# A nanobody against a thioredoxin domain-containing protein

The nanobody covered a surface of helices and adjoining loops on a thioredoxin domain-containing protein from Betaproteobacteria. All structures and binding outcomes described here were computed, and none was measured.

Target sequence: MSRRQSLLWLAAGAAGLLSGCDRLSPGGQPATPSFKGIDITGADYARGFSLTDFNGQTRTLADFQGRVVMLYFGFVQCPDVCPTALTRAAAVMERLGPRAGDLQVVFVTVDPERDTPELLREYMAAFHPSFLALTGNAEQIAQTAKDFRAFYKKVPTGSSYTMDHTALSYLFDRQGRIRVALRHEQTADDYTADVLALLDAPVP

Starting nanobody: QVQLQESGGGLVQAGGSLRLSCAASGSITGVLLSTWYRQAPGKQREWVATMLRRGKLIYASSVEGRFTLSRDNAKNTVYLQMNSLKPEDTAVYYCNLIDLEDSYWGQGTQVTVSS

In silico complex, binder last:
């Protein structure tokens, strides 16, 4: 290998590294965004869904292109975590103000037998008029949860049952790519910060 | 912060009635959901009934037709009217109100239905 070929490789490598490092600090370069939630950018799971909304329409992430999507698995009869998660999502909508239209909240039922489309419509509307719920048959819900590595299980209560389930909120960016998993214990401020970070991110 | 005080529990014979009250320390006009839960000893907490923000009422199948939710905004109080009580209704009953700020819980009131 000639010294000129080595210099060309180093120059191309350096230019590529400098371009790839333009987000790094220090020296006034833009800081790499950090999330309040768990950064799962590039995960090989939680990549999408194809389910039916409470109006009978099949929905995928393509329907929400240009908006950040916040997805949560739950059910109407959930004793605490689901209404808390949805109230927090409503608080995020309020904090976004004029940018609220750039966020789509999506609720996926893990209890399709009891969560009818009519019930889901009424339940979502109690929190915010833009909130959407998705359902499907038991096999579709199981496959979607598996693709998200989300857990759910029926637990008897005596006269009926409840569901144990994963309580994460998943954020997809405006191009429908999985980016963040937010934990139930995080605040509406944390949620809002991550949504804004995704809304303000440059289009790759 | 809103504080909730539950009342109206007690001992009643099967077939009897009780009215539970959940009195809030402040206005409930901003409440998104008003919910009653119950928990029998050694069992998980069970959802009973919810009033949605626009007044839609939803009930667990085990209580539908026997229990009735209502709300009095002037008194800042949510009610659960329980009719045709069964021994299976024996539990501590909890009131939960949720607004955009927080989730508020009462201390619970004991309902005991003797056969």

Numbering is sequential along each chain. The binder's three recognition loops met the helices: CDR1 at target T87 and F127, CDR2 from L119 to A126, and CDR3 at P83, T87 and A90. Its framework lay against the target loops around P79 and T157. Each round modified the best design so far, called the template.

## 1. L33Q + L100R

L33Q + L100R reduced predicted binding. Binder L33 had rested against target F127, whereas glutamine met P83. At binder position 100, arginine gave up leucine's contact with target A90 and only grazed T87 and E94. Losing either nonpolar contact could explain the decline.

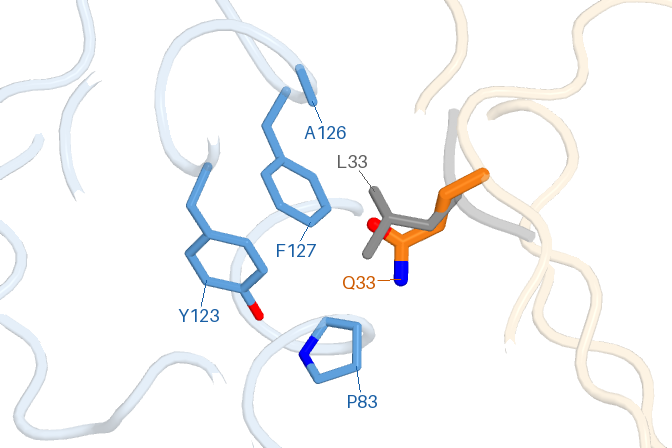
L33Q near target P83, Y123, A126 and F127, with the old side chain gray, the new one orange and target residues blue. Here and below, any dashes link polar atoms that lie close in one sampled model; the description keeps to bonds found in a majority of the models.

## 2. R54F + I58M

With R54F + I58M, predicted binding was essentially unchanged, and the template stayed. Binder residue 54 only brushed target A125 in either form. M58 kept isoleucine's contact with target L119 and added V76, without a net benefit for the pair.

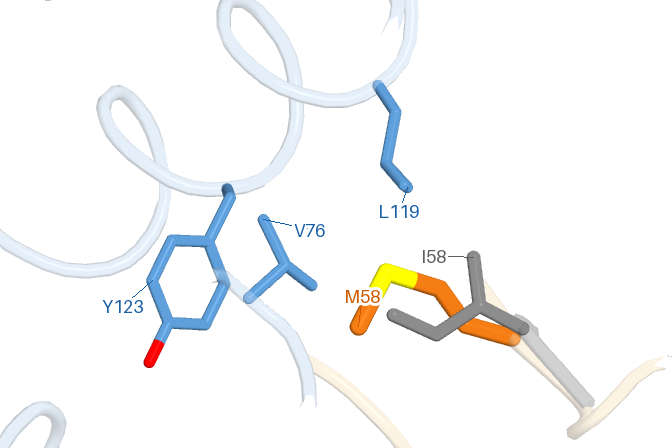
I58M beside target V76, L119 and Y123.

## 3. L32P + L33P

L32P + L33P scored far below the template. The leucines had contacted target T87 and F127, respectively, and the variant could not be placed reliably. Proline restricts the backbone, so two in succession may have distorted CDR1.

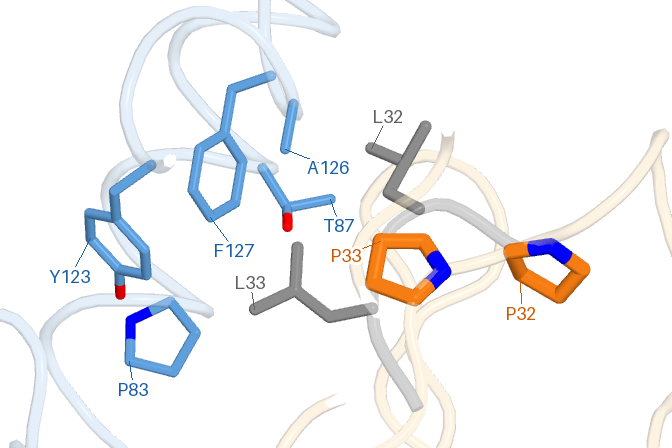
L32P + L33P laid onto the template's pose, near target P83, T87 and F127.

## 4. R53M + K56R

Predicted binding was reduced by R53M + K56R. M53 still touched target A126 but lost arginine's hydrogen bonds to the backbone of A125 and A126. R56 stayed against target E122 and added a salt bridge, which apparently did not compensate.

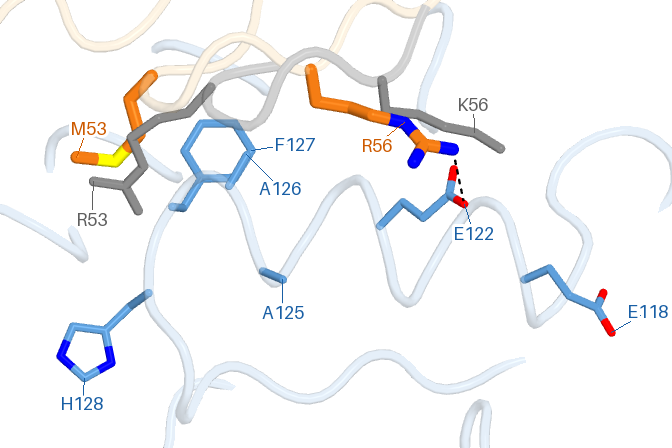
R53M + K56R with target E122, A125 and A126.

## 5. K56P + I58F

K56P + I58F greatly reduced predicted binding. Binder K56 had lain against target E122 and I58 against L119, but the variant's placement was uncertain. Proline may have disturbed CDR2, although its effect was not isolated.

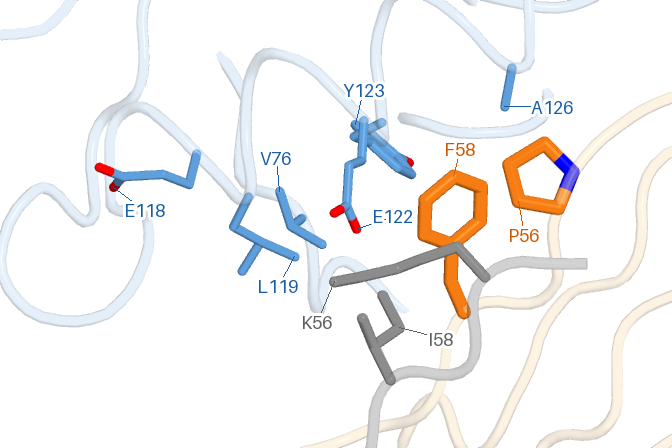
K56P + I58F near target L119, E122 and Y123.

## 6. I98M + D99Y

I98M + D99Y improved predicted binding and became the template. M98 retained isoleucine's contacts with target P83 and T87 and also reached T84, suggesting that a longer, flexible chain fitted well. Y99, like the aspartate, only skimmed T87. Elsewhere, binder E101 gained a salt bridge to target R95. Neither substitution can be credited alone.

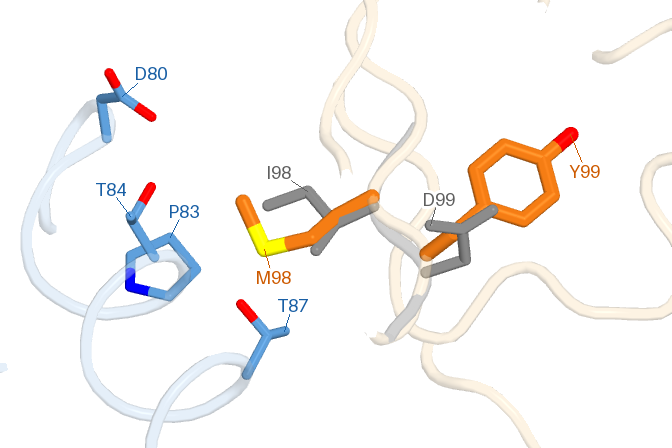
I98M + D99Y beside target P83, T84 and T87.

## 7. R54I + M98S + Y99S

R54I + M98S + Y99S scored far below the template. Small, polar S98 kept only faint contact with target P83 and T87, where methionine had fitted closely, a plausible cause of the drop. Binder positions 54 and 99 remained peripheral, and the salt bridge to target R95 disappeared.

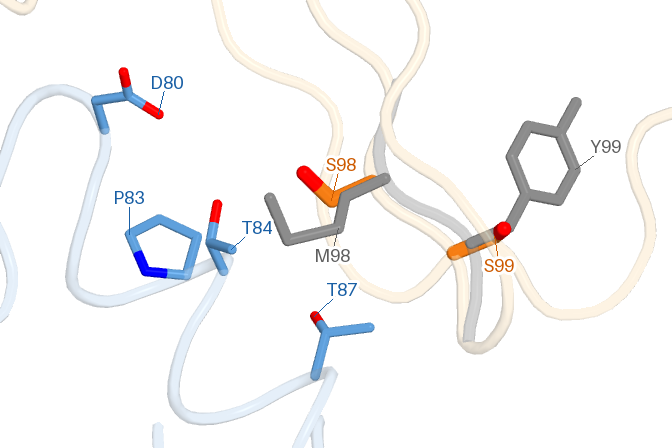
M98S + Y99S near target P83, T84 and T87.

## 8. L52F + Y99E + D102E

After L52F + Y99E + D102E, predicted binding was reduced. F52 met target E122, Y123 and A126, as leucine had. Binder residue 99 still grazed target T87, and 102 had no consistent partner. The contacts did not explain the loss.

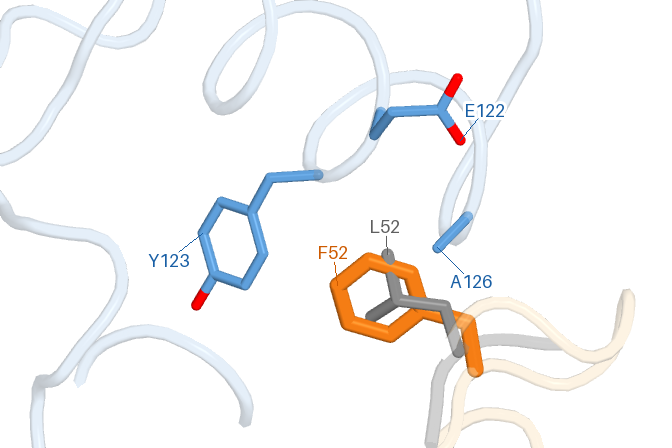
L52F with target E122, Y123 and A126.

## 9. L32Q + E101Y

The L32Q + E101Y variant scored below the template. Binder E101 had bridged to target R95 while sitting near the like-charged E94. Tyrosine contacted target A90, A91 and E94 but could not supply that bridge. Q32 kept just one of leucine's light contacts, with target A126. The lost charge pair or the more polar CDR1 may have been responsible.

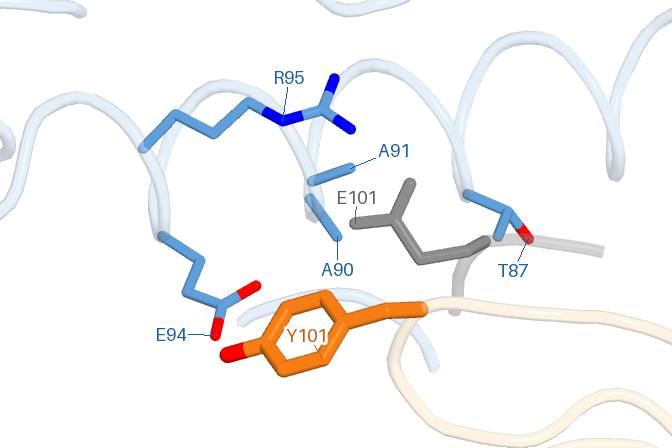
E101Y beside target A90, A91, E94 and R95.

## 10. L33G + Y99L

Predicted binding was sharply reduced by L33G + Y99L. No dependable binding arrangement emerged. Binder Y99 had hardly engaged the target, so the likelier cause was glycine removing the side chain that met target F127.

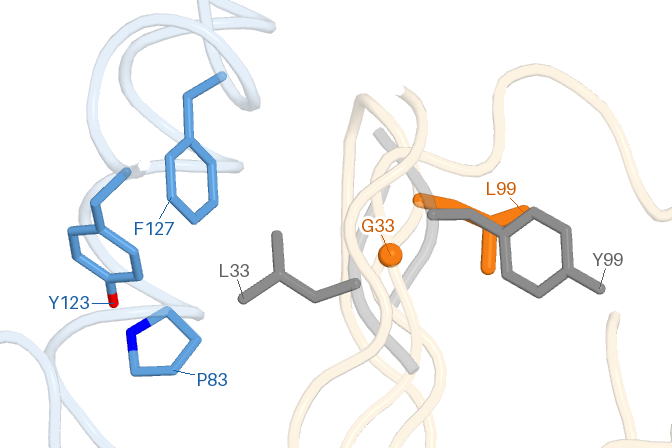
L33G + Y99L with target P83, Y123 and F127.

## 11. M98W + E101I

M98W + E101I reduced predicted binding. Bulky W98 kept target P83 and T84 but exchanged T87 for D80. I101 lost the salt bridge to target R95 and found no stable replacement. Either change could have contributed.

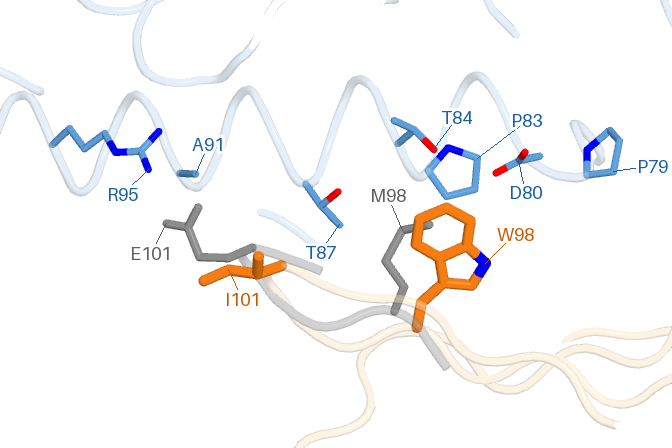
M98W + E101I near target D80, P83, T87 and R95.

## 12. L52F + I58F + M98L

L52F + I58F + M98L scored above the template, and all three were carried forward. F52 kept target E122 and Y123 while trading A126 for L119. F58 added target E122 to L119, and L98 traded target T84 for F127. Binder L32 and L33 gained target F127 and Y123, respectively, although CDR3 lost its hold on target A90 and R95.

Better nonpolar coverage of the target's L119 to F127 stretch may have outweighed those losses. Each phenylalanine had appeared in a lower-scoring variant, so the accompanying residues mattered.

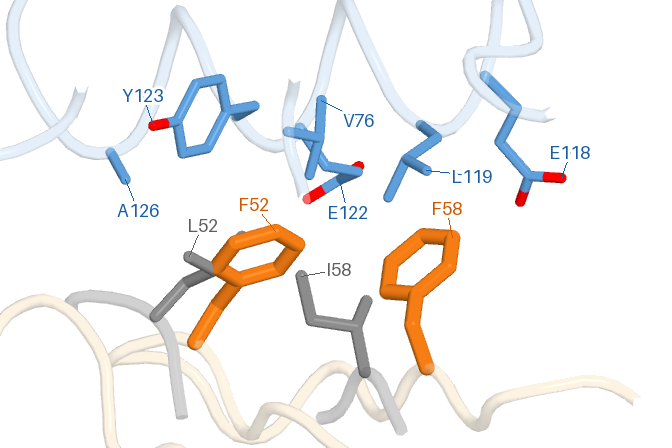
L52F + I58F beside target L119, E122, Y123 and A126.

## 13. L98Y + L100T

With L98Y + L100T, predicted binding was reduced. Y98 kept target P83 but lost T87 and F127, while binder residue 100 remained marginal. Together with the W98 variant, this suggested that large rings fitted position 98 poorly.

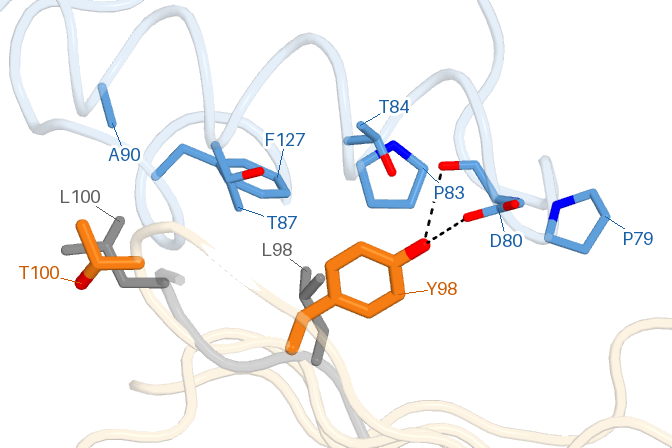
L98Y + L100T near target P83, T87, A90 and F127.

## 14. F52W + F58M

F52W + F58M scored far below the template. The phenylalanines had together covered target L119, E122 and Y123, and the variant had no trustworthy placement. Tryptophan may have been too large, or the ring at binder position 58 may have been missed.

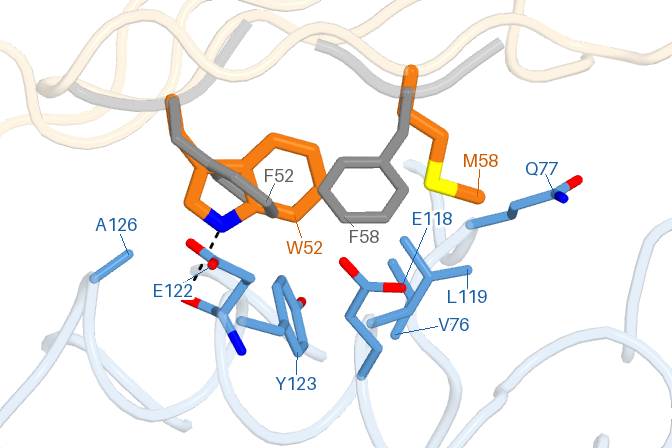
F52W + F58M with target L119, E122 and Y123.

## 15. F52T + K56R + L98M

F52T + K56R + L98M greatly reduced predicted binding, leaving the new contacts uncertain. Binder K56 had formed a salt bridge with target E118, and L98 had met P83, T87 and F127. R56 and M98 had each allowed a defined complex earlier, so suspicion fell on losing F52's ring from target L119, E122 and Y123.

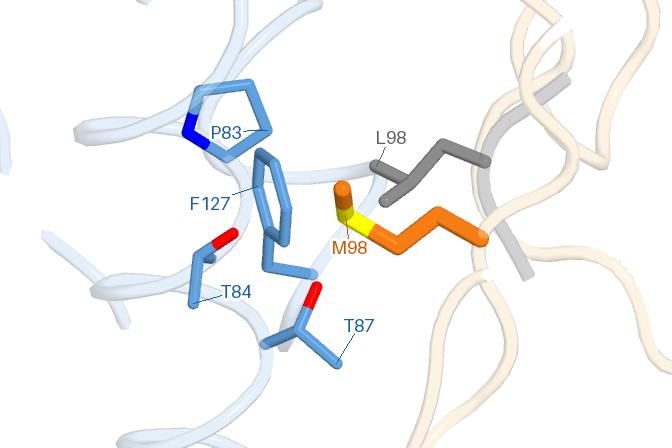
L98M beside target P83, T84, T87 and F127.

## 16. V31A + L33M

Predicted binding was improved by V31A + L33M, which became the template. Binder residue 31 had no lasting target contact in either form, and M33 met target Y123 and F127, as leucine had. Binder L32 gained target A126. CDR1 may have settled more closely, but the contacts did not show which substitution helped.

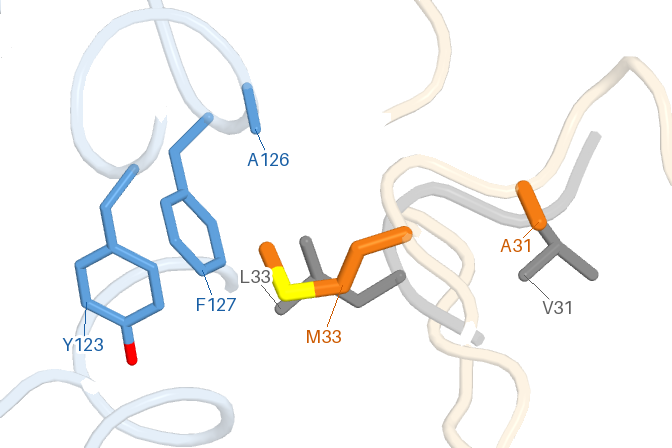
V31A + L33M near target Y123, A126 and F127.

## 17. F52K + F58I

F52K + F58I scored far below the template. The rings had spanned target E118, L119, E122, Y123 and A126, and without them the binder could not be positioned reliably. Despite the nearby glutamates, lysine's charge was probably a poor replacement for a broad nonpolar surface.

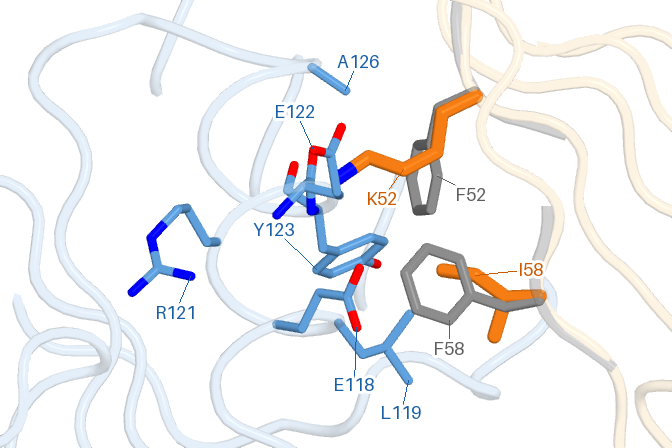
F52K + F58I laid onto the template's pose, near target E118, L119, E122 and Y123.

## The final design

The best design came from round 16 and scored far above the start. It carried V31A + L33M + L52F + I58F + I98L + D99Y, and its interface was predicted with confidence.

Final nanobody: QVQLQESGGGLVQAGGSLRLSCAASGSITGALMSTWYRQAPGKQREWVATMFRRGKLFYASSVEGRFTLSRDNAKNTVYLQMNSLKPEDTAVYYCNLLYLEDSYWGQGTQVTVSS

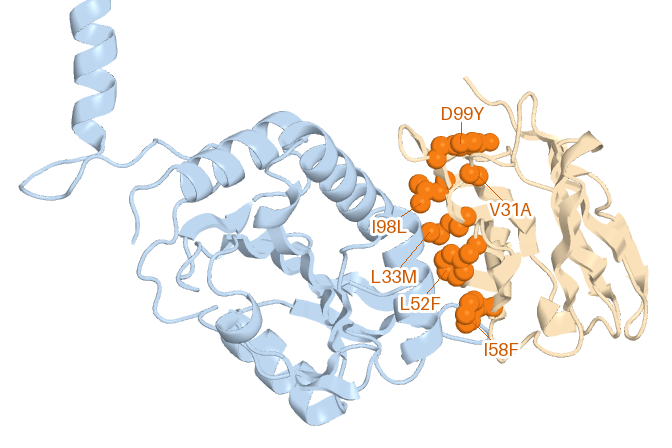
The final complex, with the target pale blue, the binder pale orange and side chains that differ from the start as orange spheres.

## What this target wants from a binder

The predictions favored nonpolar coverage of target L119, Y123, A126 and F127, extending to P83 and T87. The best combination paired phenylalanines at binder positions 52 and 58 with methionine at 33 and leucines at 32 and 98. Because substitutions always came in groups, these individual preferences are inferences.

Polar contacts bordered this patch in the final model. Binder R54 and K56 formed salt bridges with target E122 and E118, respectively. In the unchanged framework, Y37 hydrogen-bonded to the backbone of target C78, and R38 and E46 to target S159.

The predictions disfavored variants with proline at binder positions 32, 33 or 56, glutamine at 32 or 33, or glycine at 33. They also argued against serine or large aromatics at 98, and against tryptophan, threonine or lysine at 52.